Tuning a nanobody against ribosomal protein bS20

The target is small ribosomal subunit protein bS20 from Acaryochloris marina: MANIKSAKKRILIAERNRLQNKAYKSAIKTFTKRFQAAVDDYKSNPSDDQLAAIQNEMSVTYSKIDKAVKVGVFHRNTGARKKAGLARILKAAT

The binder is a 114-residue nanobody that starts as: QVQLVESGGGLVQAGGSLRLSCAASGSLSSDSIIGWYRQAPGKQRELVAAILLRGPAVYADSVKGRFTLSRDNAKNTVYLQMNSLKPEDTAVYYCNVMDPPQYWGQGTQVTVSS

Folding the sequences together gives this model.
Amino acid sequence: MANIKSAKKRILIAERNRLQNKAYKSAIKTFTKRFQAAVDDYKSNPSDDQLAAIQNEMSVTYSKIDKAVKVGVFHRNTGARKKAGLARILKAAT
Amino acid sequence: QVQLVESGGGLVQAGGSLRLSCAASGSLSSDSIIGWYRQAPGKQRELVAAILLRGPAVYADSVKGRFTLSRDNAKNTVYLQMNSLKPEDTAVYYCNVMDPPQYWGQGTQVTVSS
């Protein structure tokens, strides 16, 4: 099928951008850890300032996930799943 | 937006070392991924190393073990220490925030003679 050429091009792009993928995945892992730490801090000492900190970390993490999907690091379904996970954590803590 | 300016390039013999600097003209946020790229004549620009500010660095296989990223948060500067340089490392080196769209400056020339 004509799509074999498109699939091979996608594989080549991913191989050329392997370092970019690793950088984004590492960044998202780091941001997710910061988000979790902000949630844990809120649980220990609830305040409007701590809630604002959680929302800021969530926004930064969402933005990086979206950029990672846009550049091809994750499939959109993977991006959506990662965002849903963050939302569940926030909902459970508030 | 943060603007990044490269410096520290030059001519060096094979096996030698250079340290490149990537200085920010604004505040680097903790969510910035800084990439070092290089472009040799007639070749595609390639990412050789990247670092999340206050996070781990990642390296292309062709430079792993020879190149080291570090950062000086007080000076808003990222360094690329290049050791055991080879003629194949000859290129213009650029740093930038990896998120699109990327804006490219003039870079810094690294020339490795054999």
């Amino acid at each position: 099928m004509a799509n074999i050429k498109s699939a091979k091009k996608r594989i080549l792009i991913a191989e050329r951008n392997r370092l970019q993928n690793k950088a984004y995945k590492s960044a998202i892992k780091t941001f997710t850890k910061r988000f979790q730490a902000a949630v844990d801090d809120y649980k220990s000492n609830p305040s409007d300032d701590q809630l604002a900190a959680i929302q800021n970390e969530m926004s930064v993490t969402y933005s990086k996930i979206d950029k990672a999907v846009k550049v091809g690091v994750f499939h959109r379904n993977t991006g959506a799943r990662k965002k849903a996970g963050l939302a569940r954590i926030l909902k459970a803590a508030t | 937006q943060v603007q990044l300016v490269e410096s520290g390039g030059g001519l060096v013999q094979a096996g030698g070392s250079l340290r490149l600097s990537c200085a920010a003209s604004g505040s680097l946020s903790s969510d910035s991924i800084i990439g070092w790229y290089r472009q040799a004549p007639g070749k595609q620009r390639e990412l050789v190393a990247a670092i999340l500010l206050r996070g781990p660095a990642v390296y292309a296989d062709s430079v792993k073990g020879r190149f080291t990223l570090s950062r000086d948060n007080a000076k808003n500067t990222v360094y690329l220490q290049m050791n055991s340089l080879k003629p194949e490392d000859t290129a213009v080196y650029y740093c930038n925030v990896m998120d699109p769209p990327q804006y490219w400056g003039q870079g810094t020339q690294v020339t490795v003679s054999s």

The site is helical, with a largely nonpolar strip (L19, A23, Y24, A27 and F31) beside the positively charged K64 and K67. The starting binder covers the strip with I33, L47, L52, V58 and M98, and brings D31 and D99 up to the lysines. Numbering is sequential along each chain and follows no antibody scheme. All the structures and shifts in binding here come from computation, not experiment. Each round makes one change to the parent sequence, the best binder so far.

Round 1 changes M to L at position 98, in CDR3, and predicted binding is stronger. Methionine lies against target Q20 and A23, whereas leucine rests on target Y24, and the binder's D99 now leans on that ring too. The branched side chain may fit the tyrosine better than flexible methionine does. L98 is carried forward.

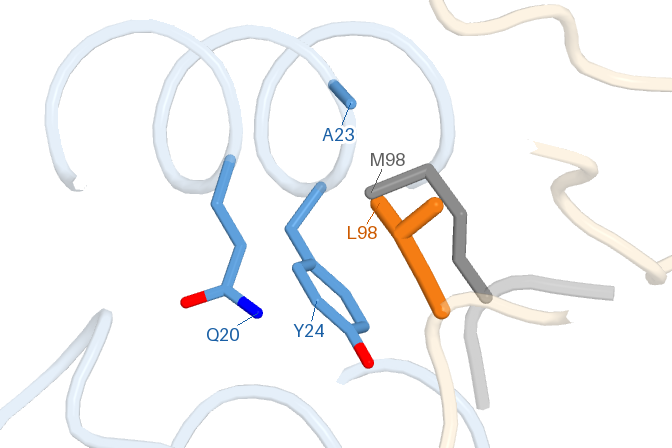
M to L at position 98, with the old side chain in gray, the new one in orange and target Q20, A23 and Y24 in blue. In every panel, a dashed line is a polar contact in that particular model; the description keeps to bonds found in a majority of the models.

Round 2 tries D to E at position 99, also in CDR3, and gives a far poorer predicted binder. Glutamate keeps the hydrogen bond to target Y24 but loses aspartate's salt bridges to target K64 and K67. Binder L98 and P100 also come away from target Y24 and V71, respectively. With the charge unchanged, the extra length is the likely problem.

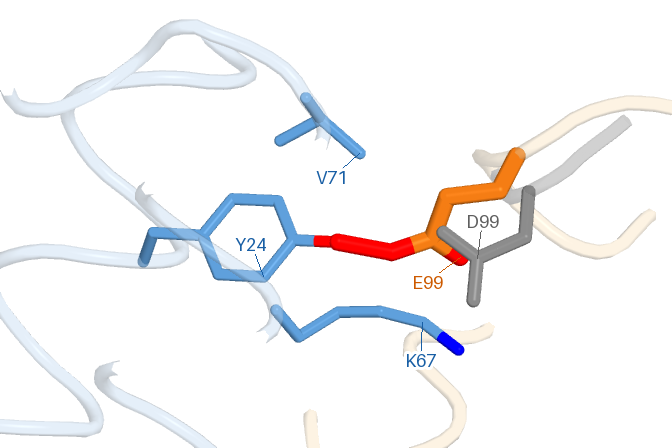
D to E at position 99 near target Y24, K67 and V71, with the parent laid onto the new pose.

In round 3, L to F at position 52, in CDR2, ranks lower. Leucine touches target A27, T30 and F31, while phenylalanine shifts to A23, Y24 and A27. Despite some new contacts elsewhere, binder I33 loses target A27 and binder D31 loses target F31, which suggests that the ring crowds its neighbors.

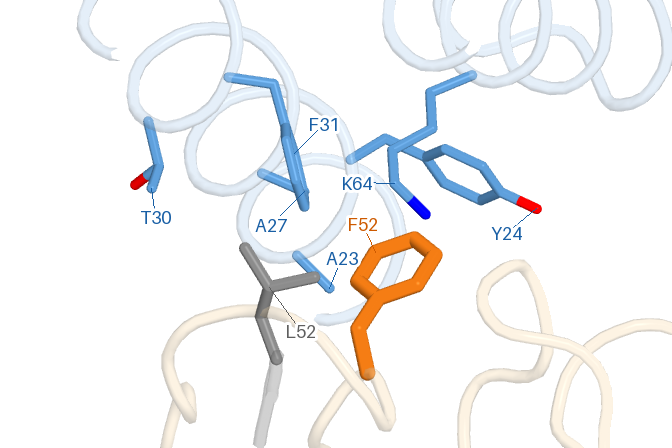
L to F at position 52, with target A23, Y24, A27, T30 and F31.

Round 4 changes L to G at position 98, and predicted affinity is much lower. Glycine has no side chain to set against target Y24, and it may also loosen the loop. The variant cannot be placed reliably on the target, so both explanations are inferences.

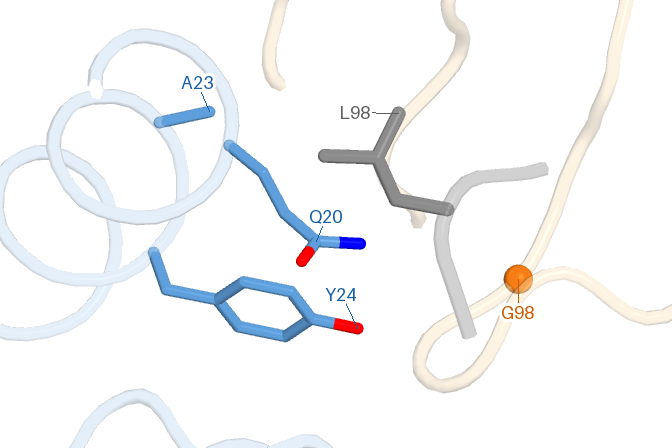
L to G at position 98, laid onto the parent's pose beside target Q20, A23 and Y24.

Round 5, L to A at position 98, is predicted to be very damaging. Again no dependable binding arrangement emerges. Alanine lacks glycine's unusual flexibility, so the missing bulk against target Y24 seems the likelier common cause.

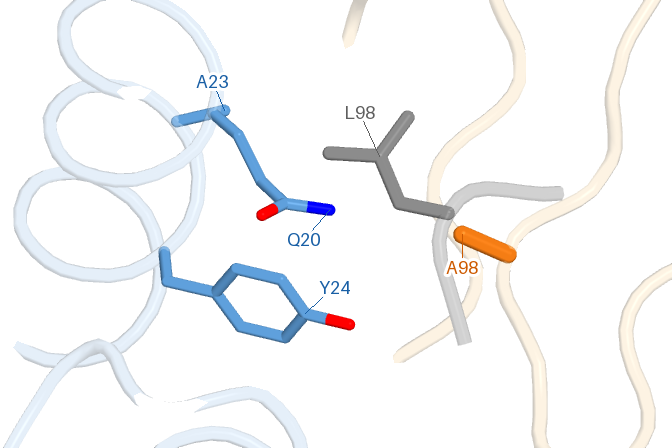
L to A at position 98, laid onto the parent's pose beside target Q20, A23 and Y24.

Round 6 changes L to A at position 52 and yields a better predicted binder. Alanine gives up leucine's contacts with target T30 and F31 and only grazes A27. Elsewhere, binder D31 gains a hydrogen bond to target S63 and a salt bridge to target K64, and binder P56 meets target S26, although binder D61 loses its salt bridge to target R18. Less bulk here may let the surrounding loops settle closer, which also fits the phenylalanine result. A52 joins the parent sequence.

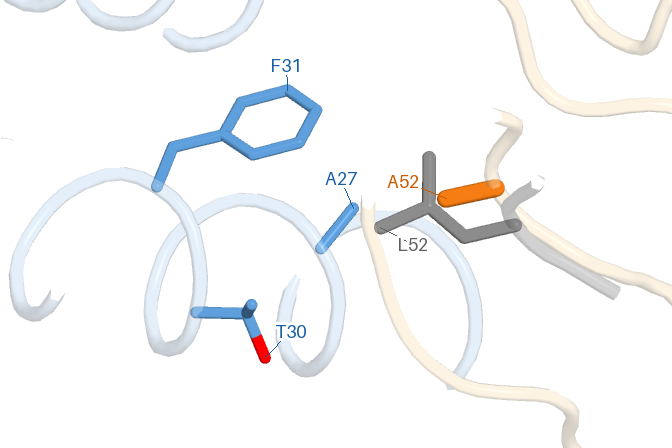
L to A at position 52, with target A27, T30 and F31.

With D to Q at position 99, round 7 ranks far lower. Glutamine still hydrogen bonds to target Y24 and touches K67, but a neutral amide cannot form the salt bridges to target K64 and K67. Binder D31 loses its bridge to target K64 as well. The hydrogen bond alone appears insufficient.

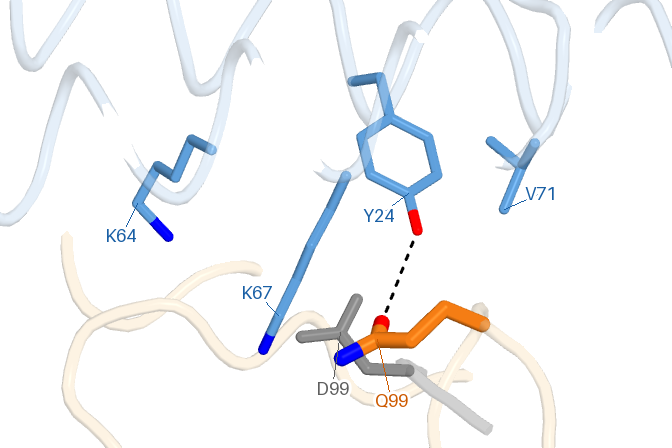
D to Q at position 99, with target Y24, K64, K67 and V71.

Round 8 tries L to K at position 98, and predicted binding is much weaker. There is no trustworthy model of the complex to inspect. Lysine is long, but it replaces the nonpolar partner of target Y24 with a positive charge, plausibly unwelcome on such a basic surface.

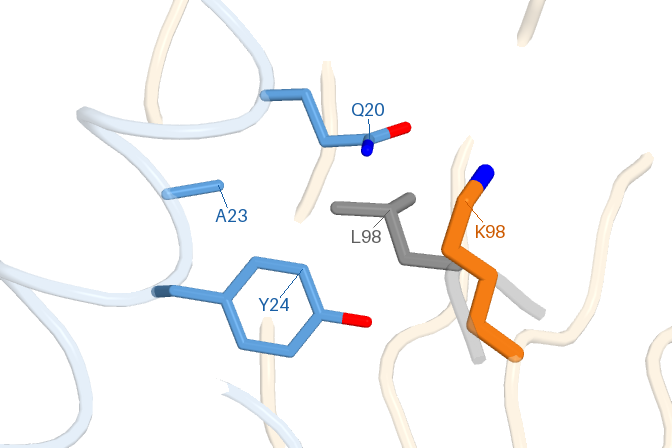
L to K at position 98, laid onto the parent's pose beside target Q20, A23 and Y24.

Round 9 changes S to N at position 32, in CDR1, and predicted affinity is lower. Serine brushes target K64, while asparagine makes no lasting contact. Next door, binder D31 loses its hydrogen bond to target S63 and its salt bridges to target K64 and K67. The larger side chain probably nudges that aspartate out of position.

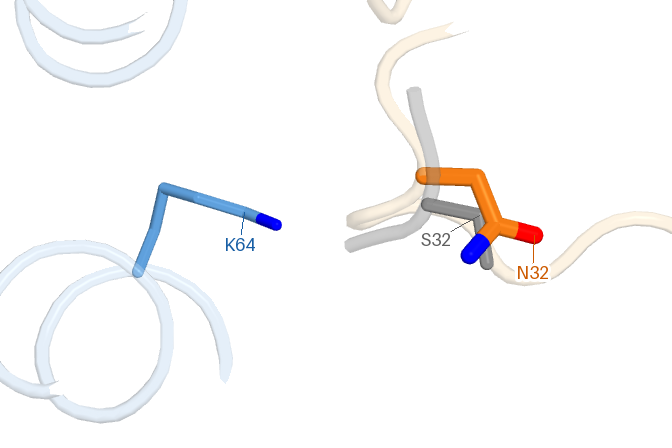
S to N at position 32, with target K64.

In round 10, S to G at position 30, in CDR1, is predicted to be tolerated, ranking about level with the parent. Serine only skims target V60, and glycine skims V60 and F31. Binder D61 regains its bridge to target R18 while binder P56 leaves target S26, perhaps an even trade. The parent keeps S30.

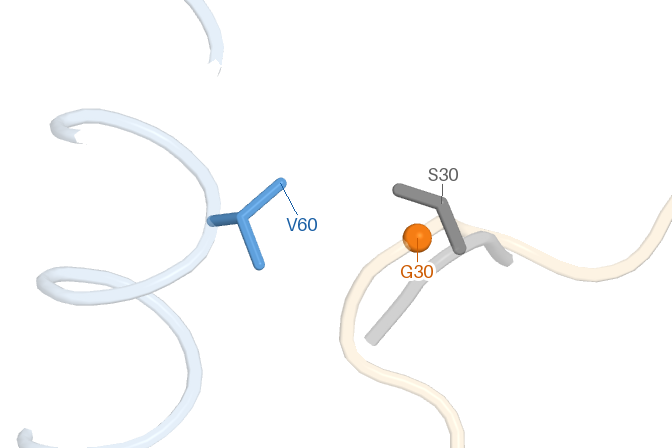
S to G at position 30, with target V60.

Round 11 changes S to A at position 32, and the design ranks higher. Both residues make only glancing contact with target K64, so the contacts do not explain the gain. Given the asparagine result, a small nonpolar residue may simply suit the loop's shape. A32 is carried forward.

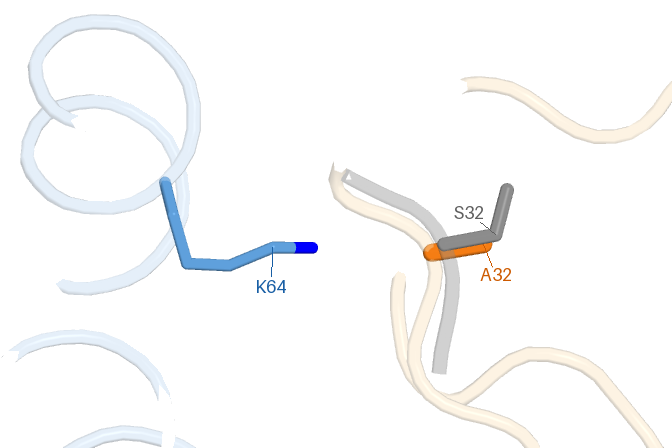
S to A at position 32, with target K64.

Round 12 tries Y to F at position 59, in CDR2, and predicted binding is essentially unchanged. Either ring just reaches target L19, so the tyrosine hydroxyl seems to contribute little. Y59 stays.

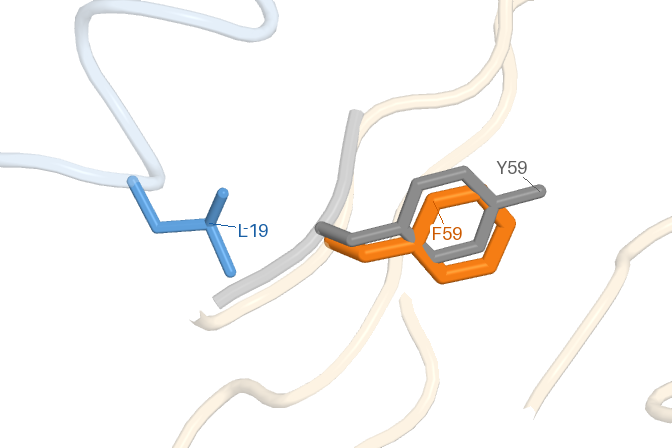
Y to F at position 59, with target L19.

Round 13, G to S at position 55 in CDR2, makes a much poorer predicted binder. Serine presses on target T30, which glycine hardly meets. However, the salt bridges from binder R54 to target E57 and from binder D31 to target K67 disappear, and binder L47 leaves target Q20. A side chain here may prop the binder away from the surface.

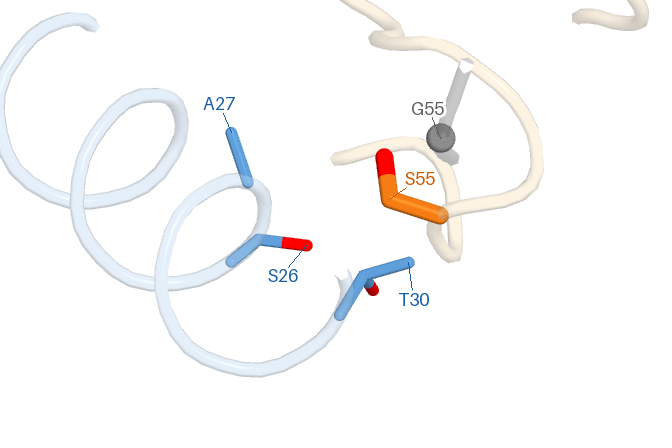
G to S at position 55, with target S26, A27 and T30.

Round 14 changes G to N at position 55, and predicted affinity is far lower. Asparagine adds a hydrogen bond to target S26, but binder P56 loses its hold on that residue. Binder R54 and L47 again part from target E57 and Q20. Both replacements gain a local contact at a wider cost, suggesting that the loop needs glycine's small size or backbone freedom.

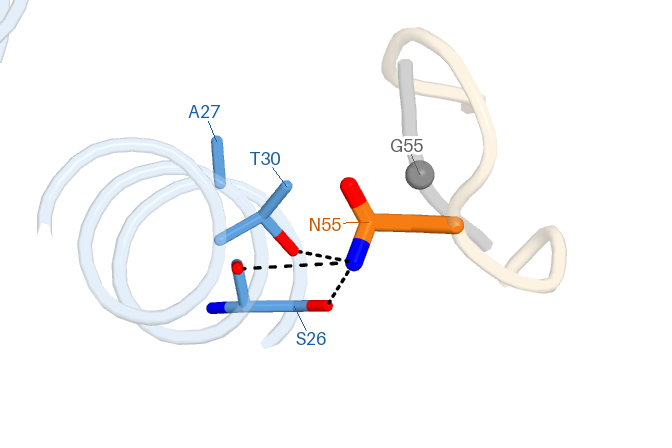
G to N at position 55 near target S26, A27 and T30, with the parent laid onto the new pose.

In round 15, D to Y at position 99 is predicted to be severely damaging. The variant finds no convincing position on the target. Tyrosine removes the charge that pairs with target K64 and K67, and its ring is probably too large for aspartate's place beside target Y24.

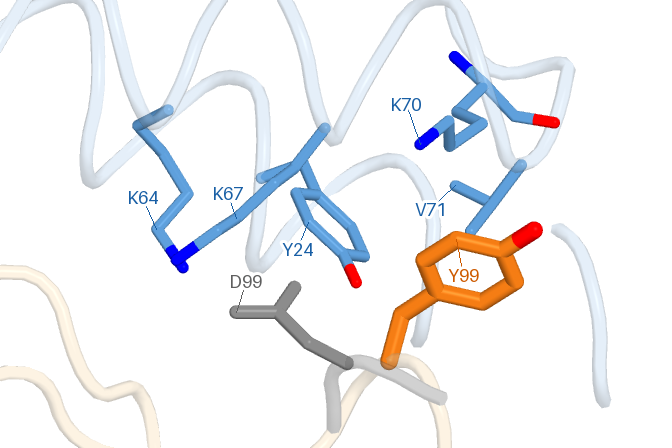
D to Y at position 99, laid onto the parent's pose beside target Y24, K64, K67, K70 and V71.

Round 16 changes D to N at position 31, in CDR1, and predicted binding is far weaker. Aspartate engages target S63, K64 and K67, whereas the variant docks differently, with asparagine against target R16. The two side chains are nearly the same shape, which points to the negative charge as an anchor for the parent's orientation.

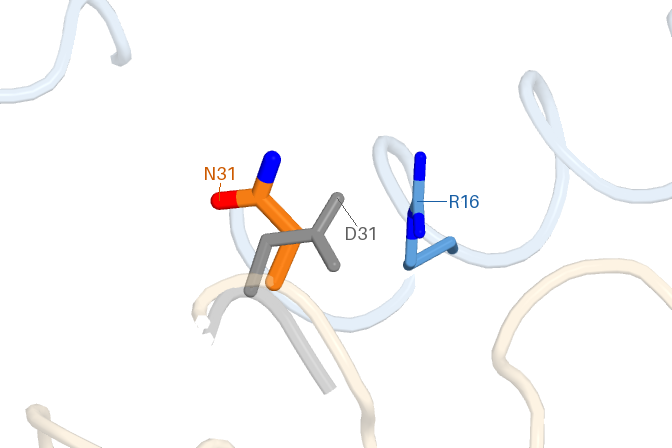
D to N at position 31 near target R16, with the parent laid onto the new pose.

Round 17 tries P to F at position 56, in CDR2, and ranks much lower. Proline nestles against target S26 and T30, while the phenylalanine variant has no reliable placement. Added bulk, the loss of proline's backbone constraint, or both could be responsible.

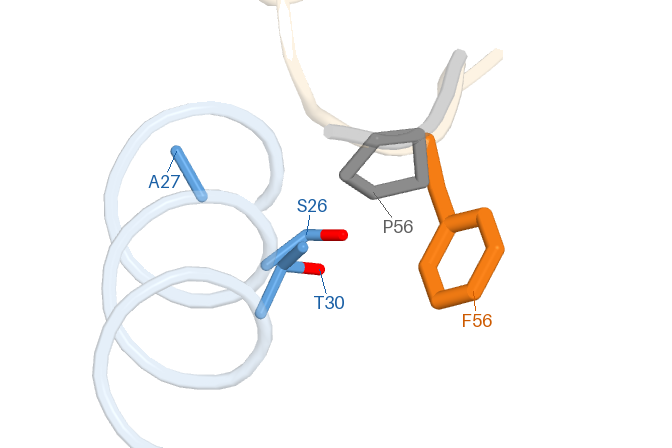
P to F at position 56, with target S26, A27 and T30.

The best design overall combines M to L at position 98, L to A at position 52 and S to A at position 32. It is a far better predicted binder than the start, with a confidently modelled interface, and its sequence is: QVQLVESGGGLVQAGGSLRLSCAASGSLSSDAIIGWYRQAPGKQRELVAAIALRGPAVYADSVKGRFTLSRDNAKNTVYLQMNSLKPEDTAVYYCNVLDPPQYWGQGTQVTVSS

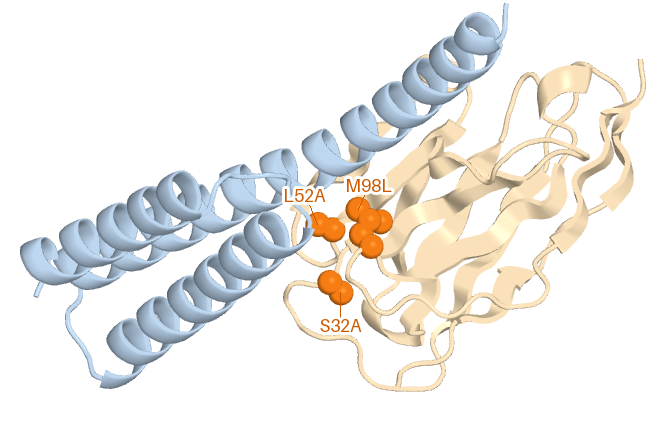
The whole final complex, with the target in pale blue, the binder in pale orange and the side chains that differ from the start as orange spheres.

Against this target, the predictions favor aspartates at binder positions 31 and 99, both paired with target K64 and K67. Charge appears essential at each, and at 99 even glutamate is a poor substitute. Position 98 does best with leucine, a substantial nonpolar side chain against target Y24. Binder I33, L47 and V58 cover the nonpolar strip, P100 meets target V71, and R54 pairs with target E57, though no round tests these directly.

Around those anchors, the predictions favor compact binder residues: alanine at 32 and 52, glycine at 55 and proline at 56. Positions 30 and 59 each tolerate a modest change. The things to avoid are neutralizing either aspartate, putting a tiny or positive residue at 98, and adding bulk at the compact positions, where a larger side chain can cost contacts elsewhere in the interface.